The target is a DUF2314 domain-containing protein from an unclassified Mesorhizobium.

Target sequence: MSDAPRPGTGKFKLKVMVVDGNVTEHFWVIPFKRTASGFVGVLANEPEMVHNVVFGQDIEFTRDDISDWGYSRNGHQVGSFTVCVMFKKMSKEEADYMRATYGFDC

Starting nanobody, numbered sequentially along the chain: QVQLVESGGGLVQAGGSLRLSCAASGRTLSDYAVGWFRQAPGKERESVAAISRSGDVTHYADSVKGRFTISRDNSKNTVYLQMNSLKPEDTAVYYCAATTGVVINDERTYAYWGQGTQVTVSS

The two are predicted to dock like this:
Amino acid sequence: MSDAPRPGTGKFKLKVMVVDGNVTEHFWVIPFKRTASGFVGVLANEPEMVHNVVFGQDIEFTRDDISDWGYSRNGHQVGSFTVCVMFKKMSKEEADYMRATYGFDC
Amino acid sequence: QVQLVESGGGLVQAGGSLRLSCAASGRTLSDYAVGWFRQAPGKERESVAAISRSGDVTHYADSVKGRFTISRDNSKNTVYLQMNSLKPEDTAVYYCAATTGVVINDERTYAYWGQGTQVTVSS
């Protein structure tokens, strides 16, 4: 299956929790890359409730900060589940790529 | 758990440069994002610069962009703030701090703080 993500061909995005005092707001993060300690990526929606981040800001985060996962190709959104459930819905090759590239263990 | 000690502060003429150091002990600093904050007399403490664990993400206050550079050297367990083109309004006590939180330019995420080092910029 040629749907496996590669740099520059598909768009994977992560949903990341951001806390501002007692408020939690979730942000799509795309693009992103793996780092030695987790991930770095770009906030892809405007804050509506928090004041400590801005649209387009780079953030570094870990898997524990990820609340959801998404994939889009040709304008179609895939994903609204935990990343491990999404692995069951994608091809073996694509899931293996995600595990190897981003360090998921399911 | 992690202990932080700032050094490199002092008196400098406007237009000059200083390099602040934040040395860590007790724990490796590579597990933390590090921020520099400053507080002038009668003012609230403000974020100056921050660097993520990997060094891939940095933040700077608008007032220091282009003049200050944050960097880290994990082999020396140290984070630096290079301050160039200093102005009298940069006069403050400078603090380094460490966090495991995501928003590294937000003072409220920081659990570990140094005692501060004075920077005085004369005109």

All structures and outcomes here are computed predictions, and none is measured in an assay.

## Step 1: S54V

What is modeled here is S54V in CDR2, and it appears to impair binding severely. The binder's S54 hydrogen-bonds to target E60, with both backbone and side-chain bonding involved, whereas the valine variant cannot be placed reliably on the target. Valine has no hydroxyl to offer a carboxylate, which probably explains the loss.

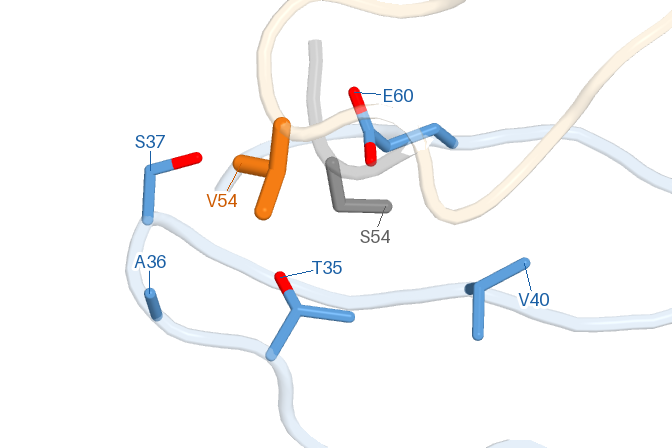
S54V near target T35, S37, V40 and E60, with the old side chain gray, the new one orange and target residues blue. Throughout, dashed lines are the polar contacts of just the one model drawn; some don't hold up in repeat predictions, and the text doesn't count them.

## Step 2: N105S

Following N105S in CDR3, the binder is predicted to bind more tightly, and this becomes the working design. N105 only grazes target N52 and Q57, and the smaller serine holds no lasting contact. Elsewhere, binder S54 gains packing against target T35, while binder H59 and D106 lose their packing against target Q57 and N52, respectively. These exchanges do not clearly explain the gain.

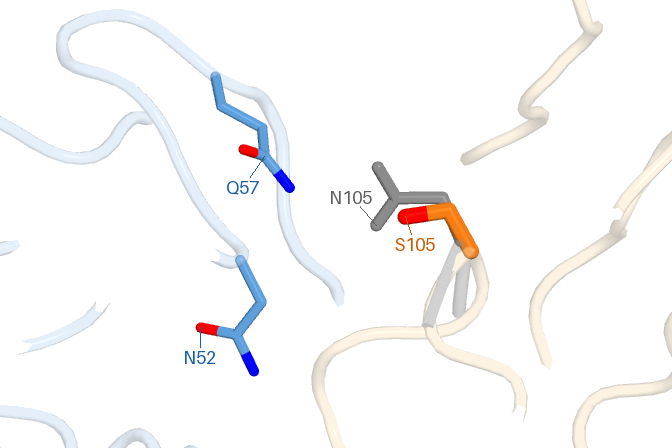
N105S with target N52 and Q57.

## Step 3: S52D

The predicted consequence of S52D in CDR2 is greatly weakened binding. Binder S52 rests against target E60 and hydrogen-bonds to it; with aspartate, no dependable complex emerges. A negative charge replacing a hydrogen-bond donor beside a glutamate is a likely liability, as is the added size.

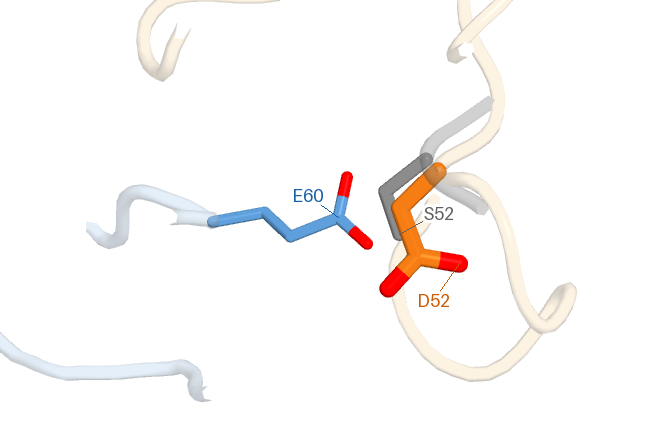
S52D with target E60.

## Step 4: R53S

Given R53S in CDR2, predicted binding drops. The arginine lightly brushes target S37, E60 and T62, while the serine hydrogen-bonds to S37 and E60. The new bonds therefore fail to account for the result. Arginine's positive charge near E60 may be worth more than its slight contacts suggest.

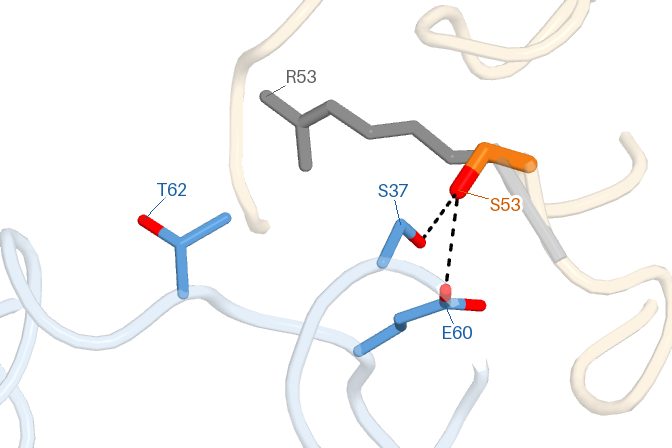
R53S with target S37, E60 and T62.

## Step 5: R53F and V103Y

For R53F in CDR2 together with V103Y in CDR3, the computed call is strongly unfavorable. The working design has R53 near target E60 and V103 seated against target loop residues N52 and V53, but the double variant finds no reliable placement. The rings may crowd these sites, and the arginine's charge is also gone. Neither mutation can be blamed individually.

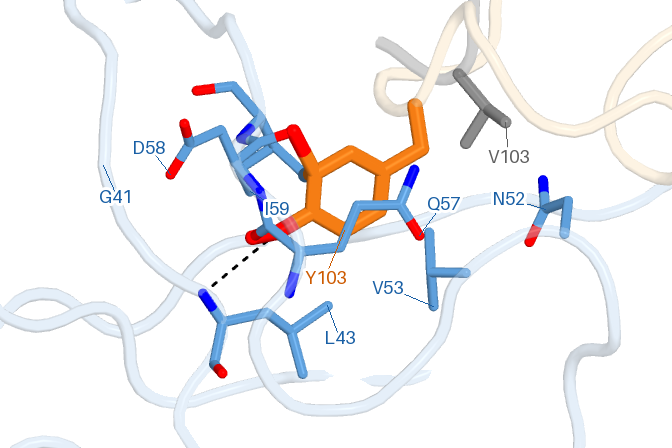
V103Y with target N52, V53, Q57 and I59.

## Step 6: V57W

Modeled next is V57W in CDR2, which appears to impair binding greatly. Binder V57 nestles against V40, D58 and I59 on the target's strands. With tryptophan, the binding arrangement becomes uncertain, suggesting that a surface suited to a compact branched side chain has no room for an indole.

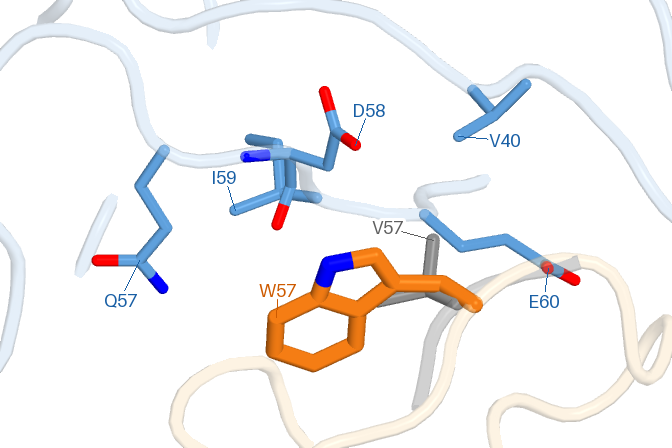
V57W, laid onto the earlier design's pose, with target V40, D58, I59 and E60.

## Step 7: D56L

With D56L in CDR2, the binder is expected to bind more tightly, and the mutation joins N105S in the working design. The aspartate makes only glancing contact with target K33, T35, V40 and E60, whereas leucine settles against V40. The benefit plausibly comes from covering that hydrophobic side chain and removing a negative charge near E60.

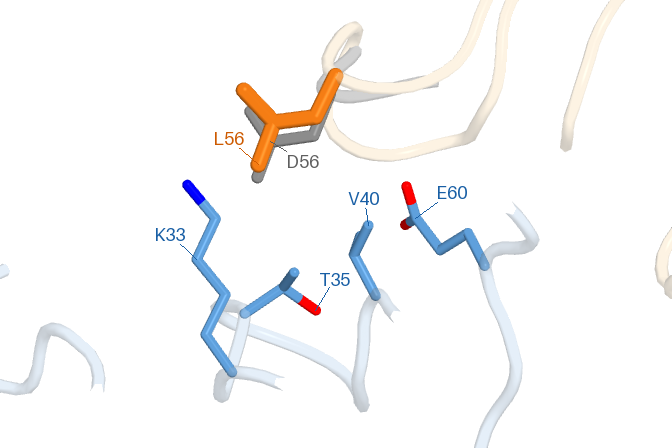
D56L with target K33, T35, V40 and E60.

## Step 8: T28P

The computed consequence of T28P in CDR1 is essentially preserved binding. Neither threonine nor proline engages the target consistently. Binder L56 loses its packing against target V40 without an evident cost, a caution against reading much into any single modeled contact. The working design keeps T28.

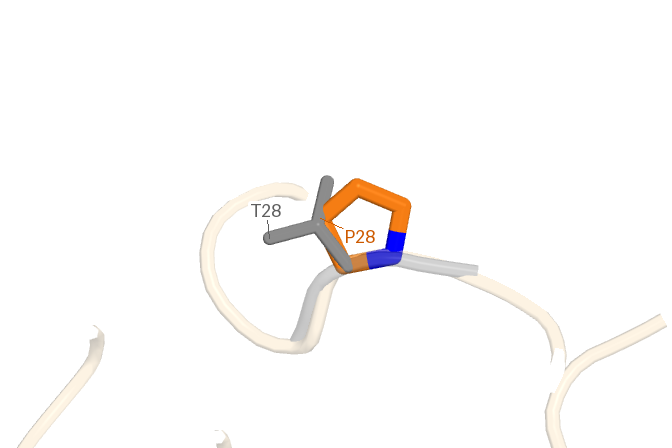
T28P, with no target residue close enough to be drawn.

## Step 9: D106S

Given D106S in CDR3, modeled binding falls. Binder D106 hydrogen-bonds to target N52, although it also lies close to the like-charged target D20. Serine removes that charge but only skims N52. The hydrogen bond seems to outweigh any repulsion, and the shorter side chain may be unable to reach its partner.

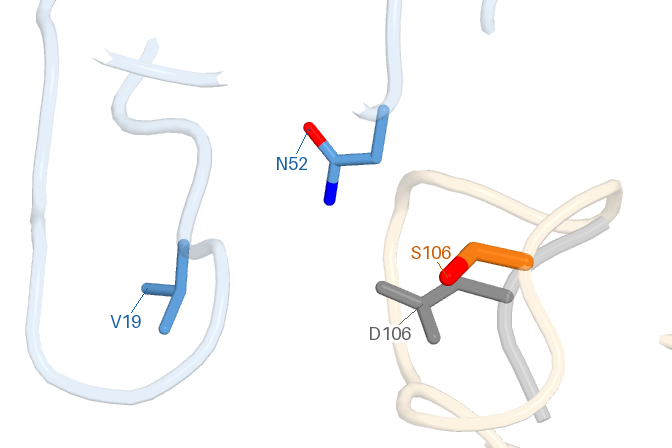
D106S with target V19 and N52.

## Step 10: D106G

D106G is evaluated at the same CDR3 position, and the prediction is strongly unfavorable. Glycine gives up the hydrogen bond to target N52 and keeps no persistent contact. Binder V102 gains packing against target F61, which does not compensate. As with serine, losing the bond probably matters, and extra loop flexibility could explain why glycine fares worse.

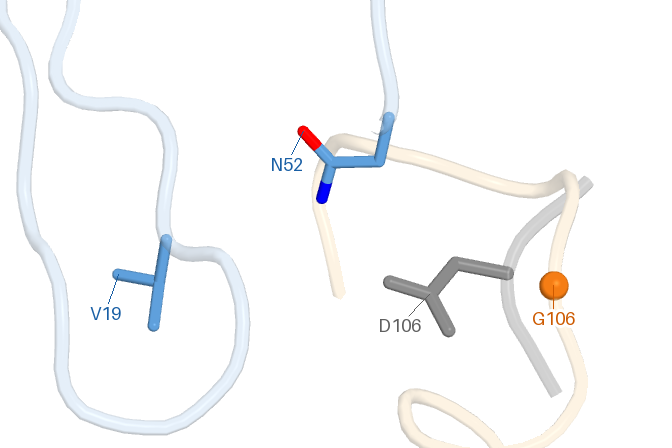
D106G with target V19 and N52.

## Step 11: S105I and D106G

Here the model combines S105I and D106G in CDR3, and the pair appears to impair binding severely. Light contact from binder S105 and the hydrogen bond from D106, both to target N52, give way to a complex that cannot be placed with confidence. D106G is already very costly alone, so this shows only that isoleucine does not rescue it.

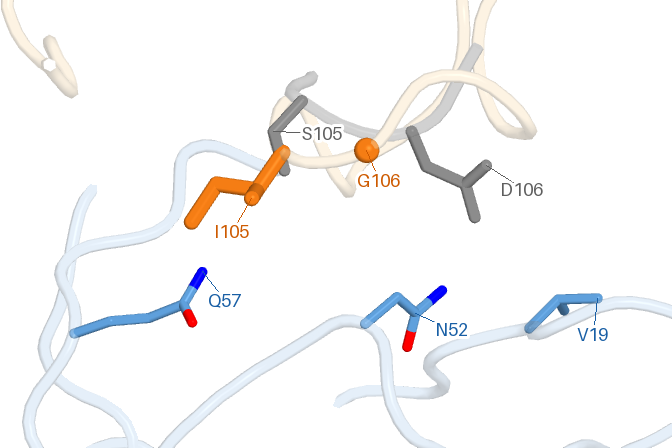
S105I and D106G with target V19, N52 and Q57.

## Step 12: T109V

Following T109V in CDR3, the binder is predicted to bind about as tightly as the working design. The mutation trades a hydroxyl for a methyl at a position that has no regular contact with the target before or after. T109 stays.

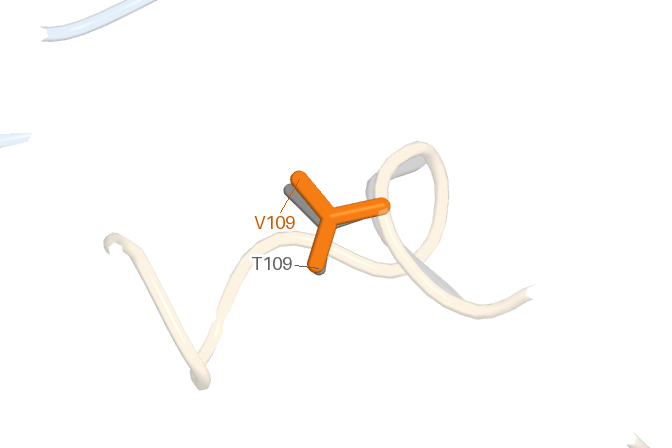
T109V, with no target residue close enough to be drawn.

## Step 13: S52N and R108K

The expected consequence of S52N in CDR2 with R108K in CDR3 is much weaker binding. Beforehand, binder S52 hydrogen-bonds to target E60 and binder R108 forms a salt bridge with target D20; afterward, there is no trustworthy arrangement to inspect. Lysine retains the charge, while asparagine enlarges a position already sensitive to aspartate. That makes S52N the likelier cause, though this step does not isolate it.

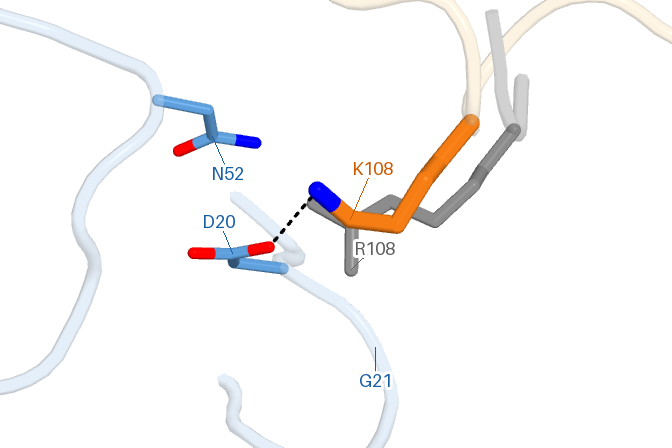
R108K with target D20, G21 and N52.

## Step 14: L29I and R108K

Given L29I in CDR1 and R108K in CDR3, predicted binding rises, and both enter the working design. Position 29 stays out of steady contact with either residue. K108 keeps the salt bridge to target D20 and now also lies snugly against it, while binder D106 regains packing against target N52. The visible changes center on CDR3, but an indirect effect of I29 is possible, so the credit belongs to the pair. Lysine's acceptance here also strengthens the suspicion of S52N in step 13.

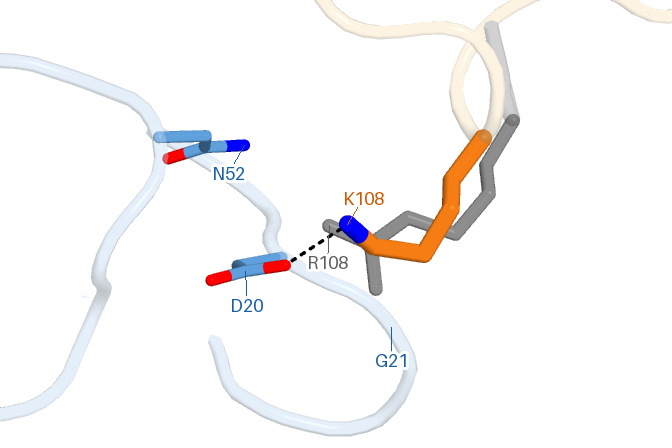
R108K with target D20, G21 and N52.

## Step 15: S52K

For S52K in CDR2, the computed verdict is strongly unfavorable. Serine's close, hydrogen-bonded fit against target E60 is replaced by an unresolved binding mode. Lysine could in principle pair with the glutamate, yet it fares as poorly as aspartate. Size therefore looks more important here than charge.

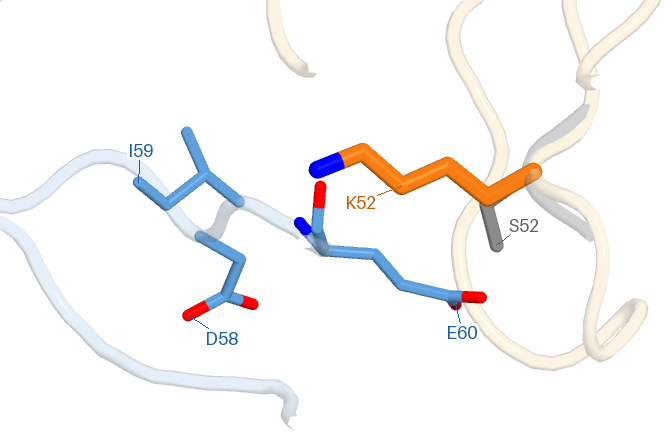
S52K, laid onto the earlier design's pose, with target D58, I59 and E60.

## Step 16: R53Y

What is modeled in this case is R53Y in CDR2, and it appears to impair binding greatly. In place of arginine's faint contacts with target S37, E60 and T62, tyrosine lies against E60 and hydrogen-bonds to the backbone of target F61. Binder S54 meanwhile loses its packing against target T35. As with R53S, new contacts accompany a worse prediction. Every replacement tried here removes the positive charge, which may be the common cause.

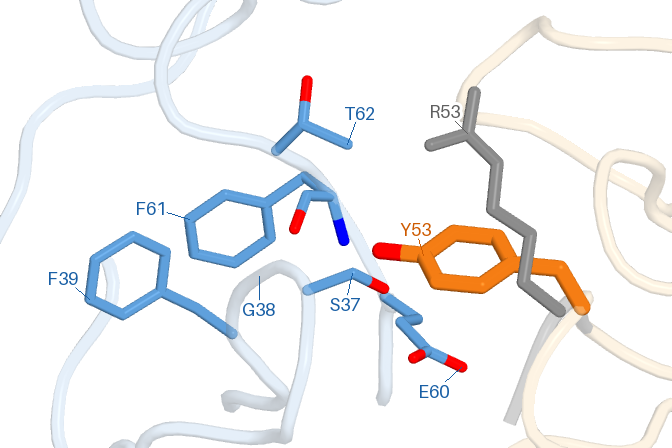
R53Y with target S37, E60, F61 and T62.

## Step 17: S52L

Following S52L in CDR2, the binder is expected to bind far less tightly. Leucine cannot reproduce serine's hydrogen bond to target E60, and the model settles on no convincing complex. Acidic, basic and hydrophobic replacements all do badly, as does the pair containing asparagine. All are larger than serine, suggesting a tight site suited to a small hydroxyl.

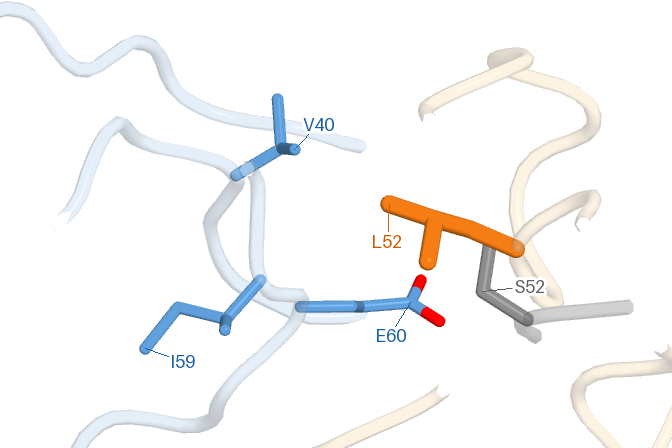
S52L with target V40, I59 and E60.

## The resulting design

The best design overall comes from step 14 and carries L29I, D56L, N105S and R108K. Its predicted binding is far better than that of the starting nanobody, though its modeled interface is only moderately confident.

Final sequence: QVQLVESGGGLVQAGGSLRLSCAASGRTISDYAVGWFRQAPGKERESVAAISRSGLVTHYADSVKGRFTISRDNSKNTVYLQMNSLKPEDTAVYYCAATTGVVISDEKTYAYWGQGTQVTVSS

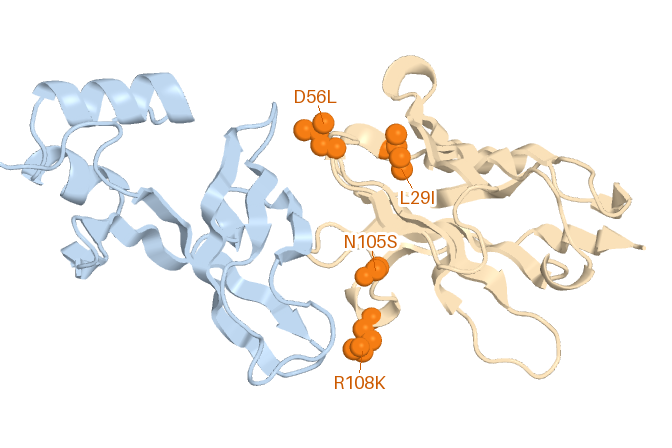
The whole final complex, with the target pale blue, the binder pale orange and side chains that differ from the start as orange spheres.

## What this target wants

In CDR2, the predictions favor small hydrogen-bond donors around target E60, supplied by binder S52 and S54. They also favor keeping R53, perhaps for its charge. Moderately sized aliphatic side chains suit the neighboring strands, with binder L56 against target V40 and binder V57 against target V40, D58 and I59.

In CDR3, binder V102 covers target I59 and D65, and binder V103 covers target N52 and V53, though neither is tested alone. The predictions favor aspartate at 106 to hydrogen-bond with target N52, and serine over asparagine at 105. A positive side chain at 108 pairs with target D20, with lysine favored in combination with I29. The mutations tried at binder positions 28 and 109 make little predicted difference.

The predictions argue against enlarging binder S52, removing the hydroxyl of S54, putting serine or tyrosine at 53 or tryptophan at 57, and trimming D106 to relieve its apparent charge conflict.